# Fitting a nanobody to an acyl-CoA thioesterase

A phenylalanine sits among acidic residues on a helix of the acyl-CoA thioesterase from Nonomuraea, offering a greasy ring beside a patch of negative charge. Our starting nanobody meets this site with its three binding loops, CDR1, CDR2 and CDR3.

Target sequence: MVRFADIDSLGHVNNVRFLDYLEDARFEMFHLDPHRAGDGPFSSLVVAKHEIEYRRPLDFRAEPVRVETWVTEIRAVRFTLEHQILDDHDLYVTARSVIVAYDVKRGAPRRLNEDELAYLKRFAE

Starting nanobody: QVQLVESGGGLVQPGGSLRLSCAASGFTDRLRLVAWFRQAPGKEREGVSWLFIRFGYTTYVDSVKDRFTISRHNANNTVYLQMNMLKPEDTAIYYCAANTSLEQPGVEEFYKYWGQGTQVTVSS

The predicted pose of the binder on its target:
Amino acid sequence: MVRFADIDSLGHVNNVRFLDYLEDARFEMFHLDPHRAGDGPFSSLVVAKHEIEYRRPLDFRAEPVRVETWVTEIRAVRFTLEHQILDDHDLYVTARSVIVAYDVKRGAPRRLNEDELAYLKRFAE
Amino acid sequence: QVQLVESGGGLVQPGGSLRLSCAASGFTDRLRLVAWFRQAPGKEREGVSWLFIRFGYTTYVDSVKDRFTISRHNANNTVYLQMNMLKPEDTAIYYCAANTSLEQPGVEEFYKYWGQGTQVTVSS
Repeated sequence: MVRFADIDSLGHVNNVRFLDYLEDARFEMFHLDPHRAGDGPFSSLVVAKHEIEYRRPLDFRAEPVRVETWVTEIRAVRFTLEHQILDDHDLYVTARSVIVAYDVKRGAPRRLNEDELAYLKRFAE
Repeated sequence: QVQLVESGGGLVQPGGSLRLSCAASGFTDRLRLVAWFRQAPGKEREGVSWLFIRFGYTTYVDSVKDRFTISRHNANNTVYLQMNMLKPEDTAIYYCAANTSLEQPGVEEFYKYWGQGTQVTVSS
């Protein structure tokens, strides 16, 4: 439920909420979907950068919006996700996110492994 | 601000059960992840169980899988850890932790909110 203070004077959902939607989509893509399929390819991913364009305001509502996600660049230690937040009528947000594979023990980027690369290529444009 | 208060710890015999509670108060609408951590004597604190609120998804470390169950009661903002078939190895201070992000759920440094802990002792 959106608190009253989260809705601007025009009844729009605030921009911080959109980042939550993108995070939900990433979690489902990289943690839940692989787990349900018996895979477990990803650990220790970190968001290095978000670029977000707010194209149309989204009013508070009960109906969900759809987040579409695909991969546009794959590098040795990082990859780029593209996102759209939309419904059947409108496109509300476009975004790019740079994701880095990370080794928590070393505190440094690590190479994507073969299973991770194969998974990412399934969603490549 | 979010405040977390654990309860339900105590002394129990091996094979027994306890239910821990973590009551959340304050501005809880942005919480996305609740977890239980534990710290046994002389050991580092470790994650035990996780609840991903929006998904209803739960997960556990292997050592407690099938014995512990994390759950949430929406009406009272309380998360429970049902601990069954307790072993002496489960003796620890149990901490409830919560975060507004889903990043690095197993890494304690990423959690913004912590309870004070509740002692669980499993012995004859």

All structures and binding effects here are computed rather than measured, so they may be mistaken. Residues are numbered sequentially along each chain, without an antibody numbering scheme. Each variant is built from, and compared with, the working design, meaning the best so far.

1. Problem: What does D29E+F55G+T100L, one swap in each loop, do? Solution: It is predicted to destabilize the complex, and no reliable pose emerges. Glycine removes the ring that binder Phe55 lays against target Asp24, Phe27 and Leu32. That loss is a plausible cause, though the other swaps may contribute.

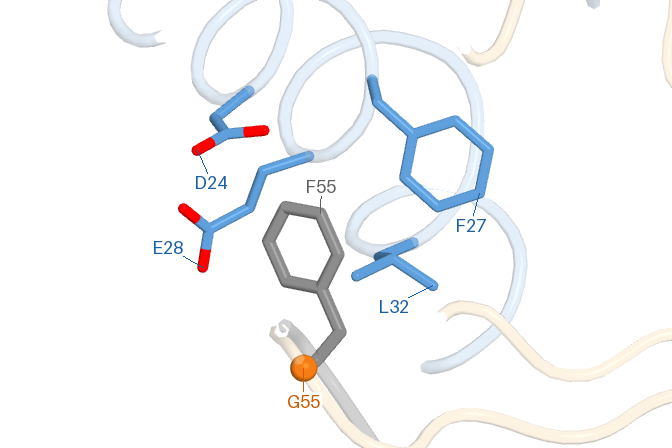
F55G laid onto the earlier pose, with the old side chain gray, the new residue orange and target Asp24, Phe27, Glu28 and Leu32 blue. Each close-up shows one of several predicted models, with close polar atoms joined by dashes; some don't hold up in repeat predictions, and the text doesn't count them.

2. Problem: How does F27I+R32K fare in CDR1? Solution: The pair is predicted to destabilize the complex. In the working design, binder Phe27 has no steady contact, while Arg32 forms salt bridges with target Asp20, Glu23 and Asp24. Lysine keeps the positive charge, and without a trustworthy pose the contacts do not explain the result.

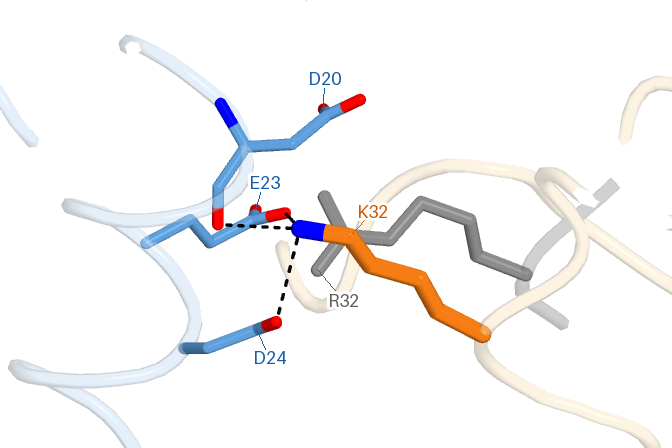
R32K beside target Asp20, Glu23 and Asp24.

3. Problem: What about F27M+L102K, in CDR1 and CDR3? Solution: Destabilization is predicted, with the binding geometry uncertain. Binder Leu102 rests against target Glu23 and Phe27, and its backbone hydrogen-bonds to Glu23. Despite the acids nearby, a charged lysine may suit the ring less well than leucine does.

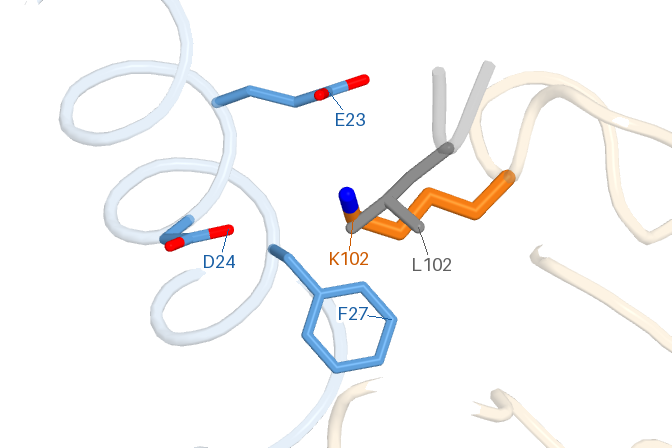
L102K with target Glu23, Asp24 and Phe27.

4. Problem: What follows from F27L+F52W+F55L, in CDR1 and CDR2? Solution: Predicted stability is about unchanged, so the starting design stays. Binder Trp52 keeps the contact with target Phe27 and reaches Pro34, as do binder Trp50 and Thr59. However, positions 55 and 57 both lose target Leu32, so gains and losses may cancel.

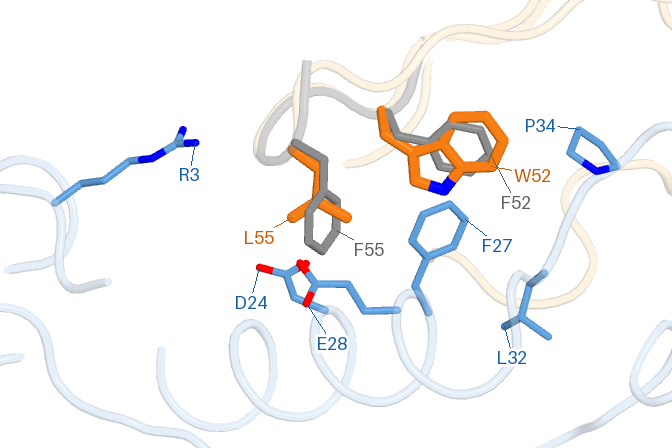
F55L and F52W, with the old binder laid onto the new pose, near target Asp24, Phe27, Leu32 and Pro34.

5. Problem: How do two lysines, R32K+S101K, affect things? Solution: They are predicted to destabilize the complex and leave its pose unresolved. Binder Ser101 in CDR3 hydrogen-bonds to target Glu23, and a long, charged replacement may fit poorly there. Adding positive charge does not automatically help against an acidic surface.

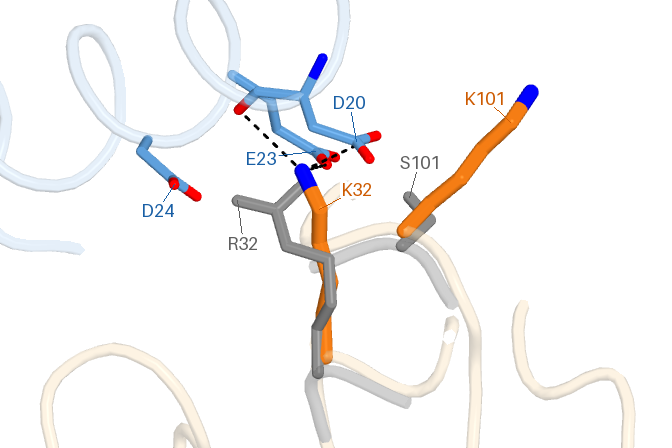
R32K and S101K near target Asp20, Glu23 and Asp24.

6. Problem: What does Y57N do alone in CDR2? Solution: This single swap is predicted to destabilize the complex. Binder Tyr57 leans on target Leu32, and a short, polar asparagine probably cannot replace that hydrophobic contact. The variant yields no dependable pose to check this against.

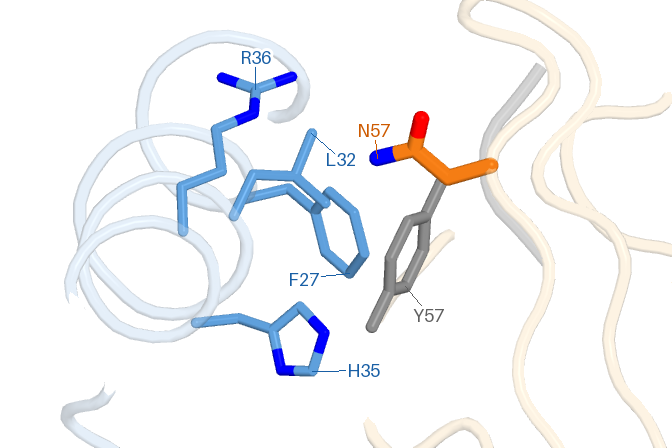
Y57N laid onto the earlier pose, with target Phe27, Leu32, His35 and Arg36.

7. Problem: Where does R32K+P105F+G106E lead? Solution: It is predicted to stabilize the complex and becomes the working design. In CDR3, Phe105 reaches target Phe27 and His31, where proline had no steady contact. Binder Lys32 keeps all three salt bridges, and Glu106 has no consistent partner. The added ring is the likeliest explanation, although no variant isolates it.

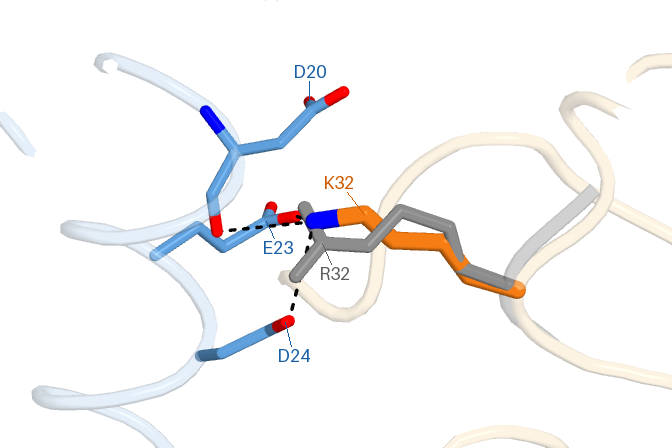
R32K facing target Asp20, Glu23 and Asp24.

8. Problem: What happens with I53K+L102I+F105R, in CDR2 and CDR3? Solution: The complex is predicted to be strongly destabilized, and the nanobody cannot be placed reliably. Arginine replaces the ring touching target Phe27 and His31, while isoleucine changes the branching beside target Glu23 and Phe27. Both could disturb the packing; binder Ile53 has no steady contact to lose.

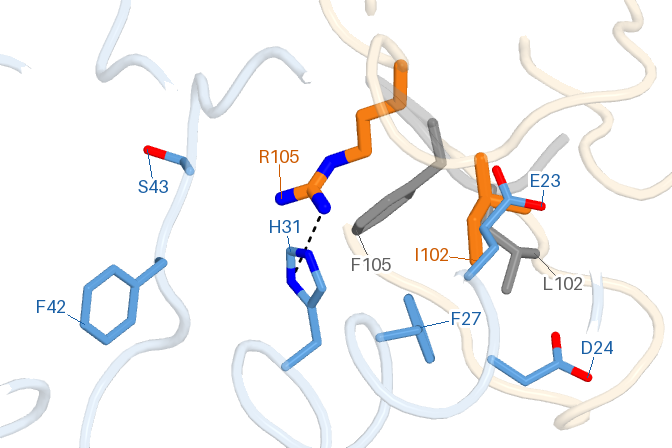
L102I and F105R among target residues including Glu23, Phe27 and His31.

9. Problem: What is the effect of L102P by itself? Solution: Proline is predicted to destabilize the complex. It lacks both leucine's reach and a backbone NH, so it may sacrifice the packing against target Phe27 and the hydrogen bond to Glu23. The pose is too uncertain to confirm either.

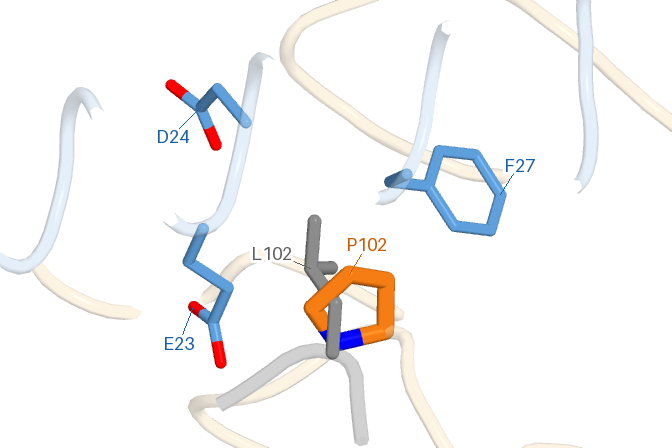
L102P next to target Glu23, Asp24 and Phe27.

10. Problem: How does Y57R+S101G+L102Y compare? Solution: It is predicted to destabilize the complex greatly, with no clear pose. Three contacting binder residues change together: Tyr57, now against target Leu32 and His35; Ser101, bonded to target Glu23; and Leu102, against target Glu23 and Phe27. Their shares of the loss cannot be separated.

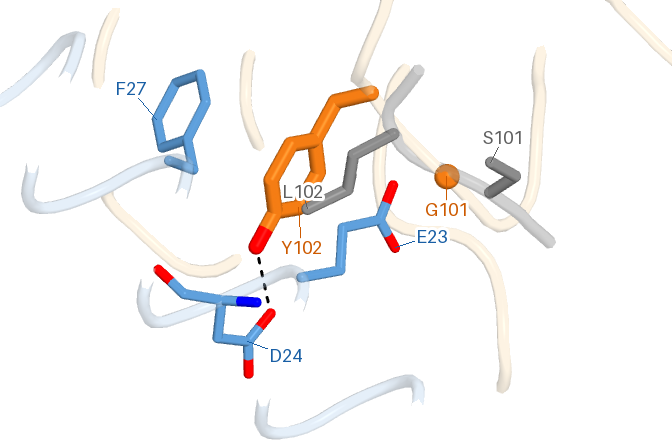
L102Y and S101G with target Glu23, Asp24 and Phe27.

11. Problem: What comes of two shorter side chains, R30S+Q104N? Solution: They are predicted to stabilize the complex, and both are kept. Binder Gln104 hydrogen-bonds to the backbone of target Leu45; Asn104 instead bonds to the backbone of Val47 and touches Val46, further along that strand. Ser30 gives up a salt bridge to target Asp20 but removes a positive charge near target Arg17. Elsewhere, binder Glu106 gains a hydrogen bond to target Ser44 and Tyr57 reaches target Phe27, while Lys32 loses some contacts, including its bridge to target Asp24. Better strand fit and less repulsion may outweigh those losses.

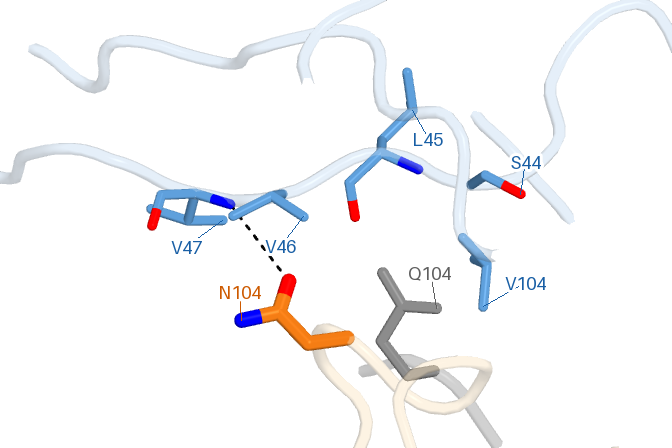
Q104N alongside target Ser44, Leu45, Val46, Val47 and Val104.

12. Problem: What does Y57I+S101D+N104R bring? Solution: A large destabilization is predicted, and the pose is unreliable. Aspartate may repel target Glu23, arginine may be too long to preserve the bond to target Val47, and isoleucine removes the ring lying against target Phe27, Leu32 and His35. Any of these could matter.

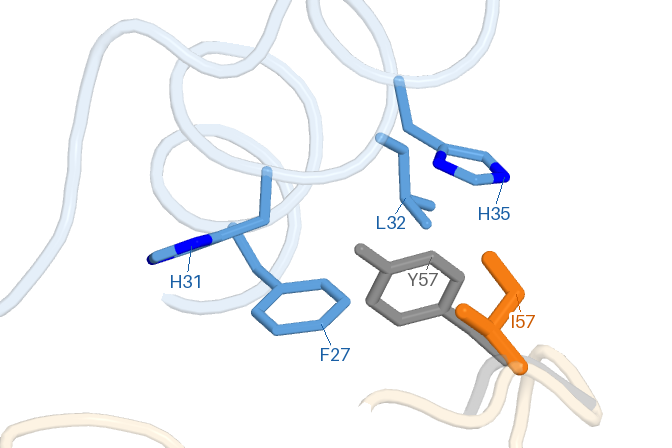
Y57I laid onto the earlier pose, with target Phe27, His31, Leu32 and His35.

13. Problem: How does V107L play out in CDR3? Solution: The swap is predicted to stabilize the complex and joins the working design. Binder Val107 touches only target Tyr102, whereas leucine also reaches target Val46 and Val104. With nothing else swapped, the gain belongs to this position, probably because the longer side chain covers more hydrophobic surface.

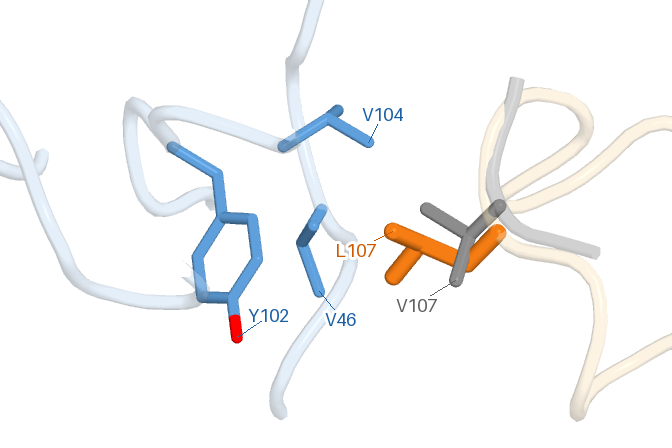
V107L with target Val46, Tyr102 and Val104.

14. Problem: What about L102T+E106D+L107D, all in CDR3? Solution: Together they are predicted to destabilize the complex severely. Binder Asp107 loses target Val46 and Tyr102, and Asp106 keeps only one hydrogen bond to target Ser44. Thr102 retains its backbone bond to target Glu23 but no longer packs there, and Asn104 loses its bond to target Val47. These shorter, polar side chains appear to loosen the whole loop.

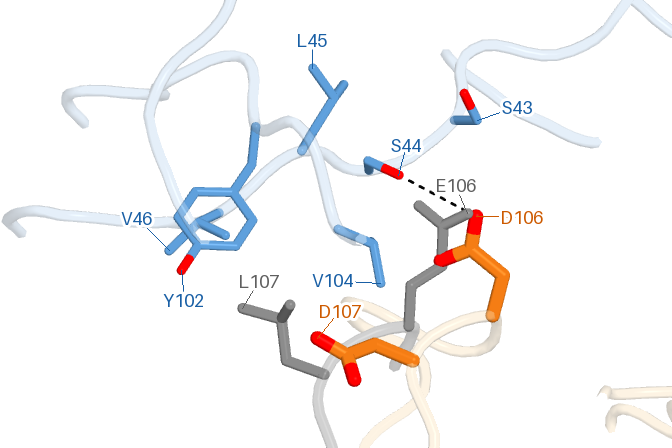
E106D and L107D near target Ser43, Ser44, Val46, Tyr102 and Val104.

15. Problem: What results from G56D+S101L+E103D, in CDR2 and CDR3? Solution: This variant is predicted to stabilize the complex and is carried forward. Binder Asp103 keeps the salt bridge to target Arg26 and adds a hydrogen bond to His50, a backbone bond to Glu23 and contact with Val47, though it remains near Glu23's like charge. Leu101 trades serine's hydrogen bond for packing against target Glu23, and Asp56 has no steady contact. The richer network around Asp103 may explain the gain, but the swaps are only tested together.

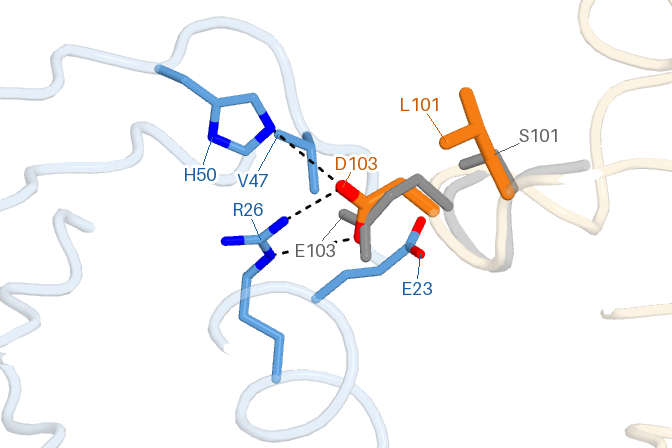
E103D and S101L with target Glu23, Arg26, Val47 and His50.

The best design overall carries R30S+R32K+G56D+S101L+E103D+Q104N+P105F+G106E+V107L. It is predicted to form a far more stable complex than the starting nanobody, and its interface is modelled with confidence.

Final nanobody: QVQLVESGGGLVQPGGSLRLSCAASGFTDSLKLVAWFRQAPGKEREGVSWLFIRFDYTTYVDSVKDRFTISRHNANNTVYLQMNMLKPEDTAIYYCAANTLLDNFELEEFYKYWGQGTQVTVSS

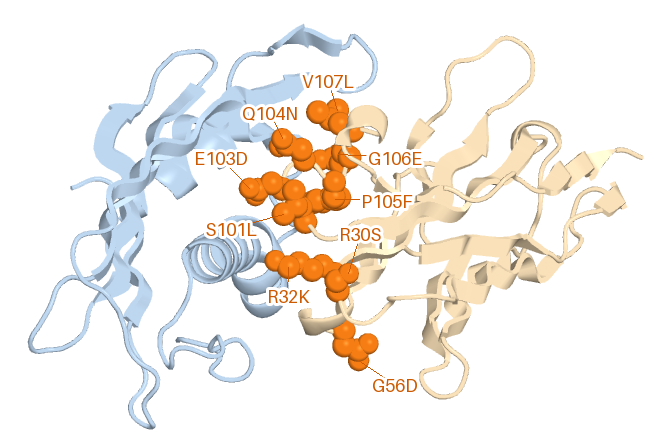
The whole final complex, with the target pale blue, the binder pale orange and side chains that differ from the start as orange spheres.

For this target, the predictions favor hydrophobic cover over Phe27 and its neighbors His31, Leu32 and His35. The binder supplies it with aromatic rings at 52, 55, 57 and 105 and leucine at 102. A second hydrophobic patch, target Val46, Tyr102 and Val104, favors leucine over valine at binder position 107.

Around these patches, the predictions favor polar side chains of the right length and charge. Binder Lys32 and Arg54 pair with target Asp20, Glu23 and Asp24, while a leucine at 101 can lie against Glu23. Binder Asp103 engages target Arg26 and His50, Asn104 meets the backbone of target Val47, and Glu106 reaches target Ser44.

The predictions argue against removing binder Tyr57 or replacing Leu102, since every variant that does either fares worse. They also discourage glycine at 55 and charged residues at 101, 105 or 107, although that evidence comes only from combined swaps.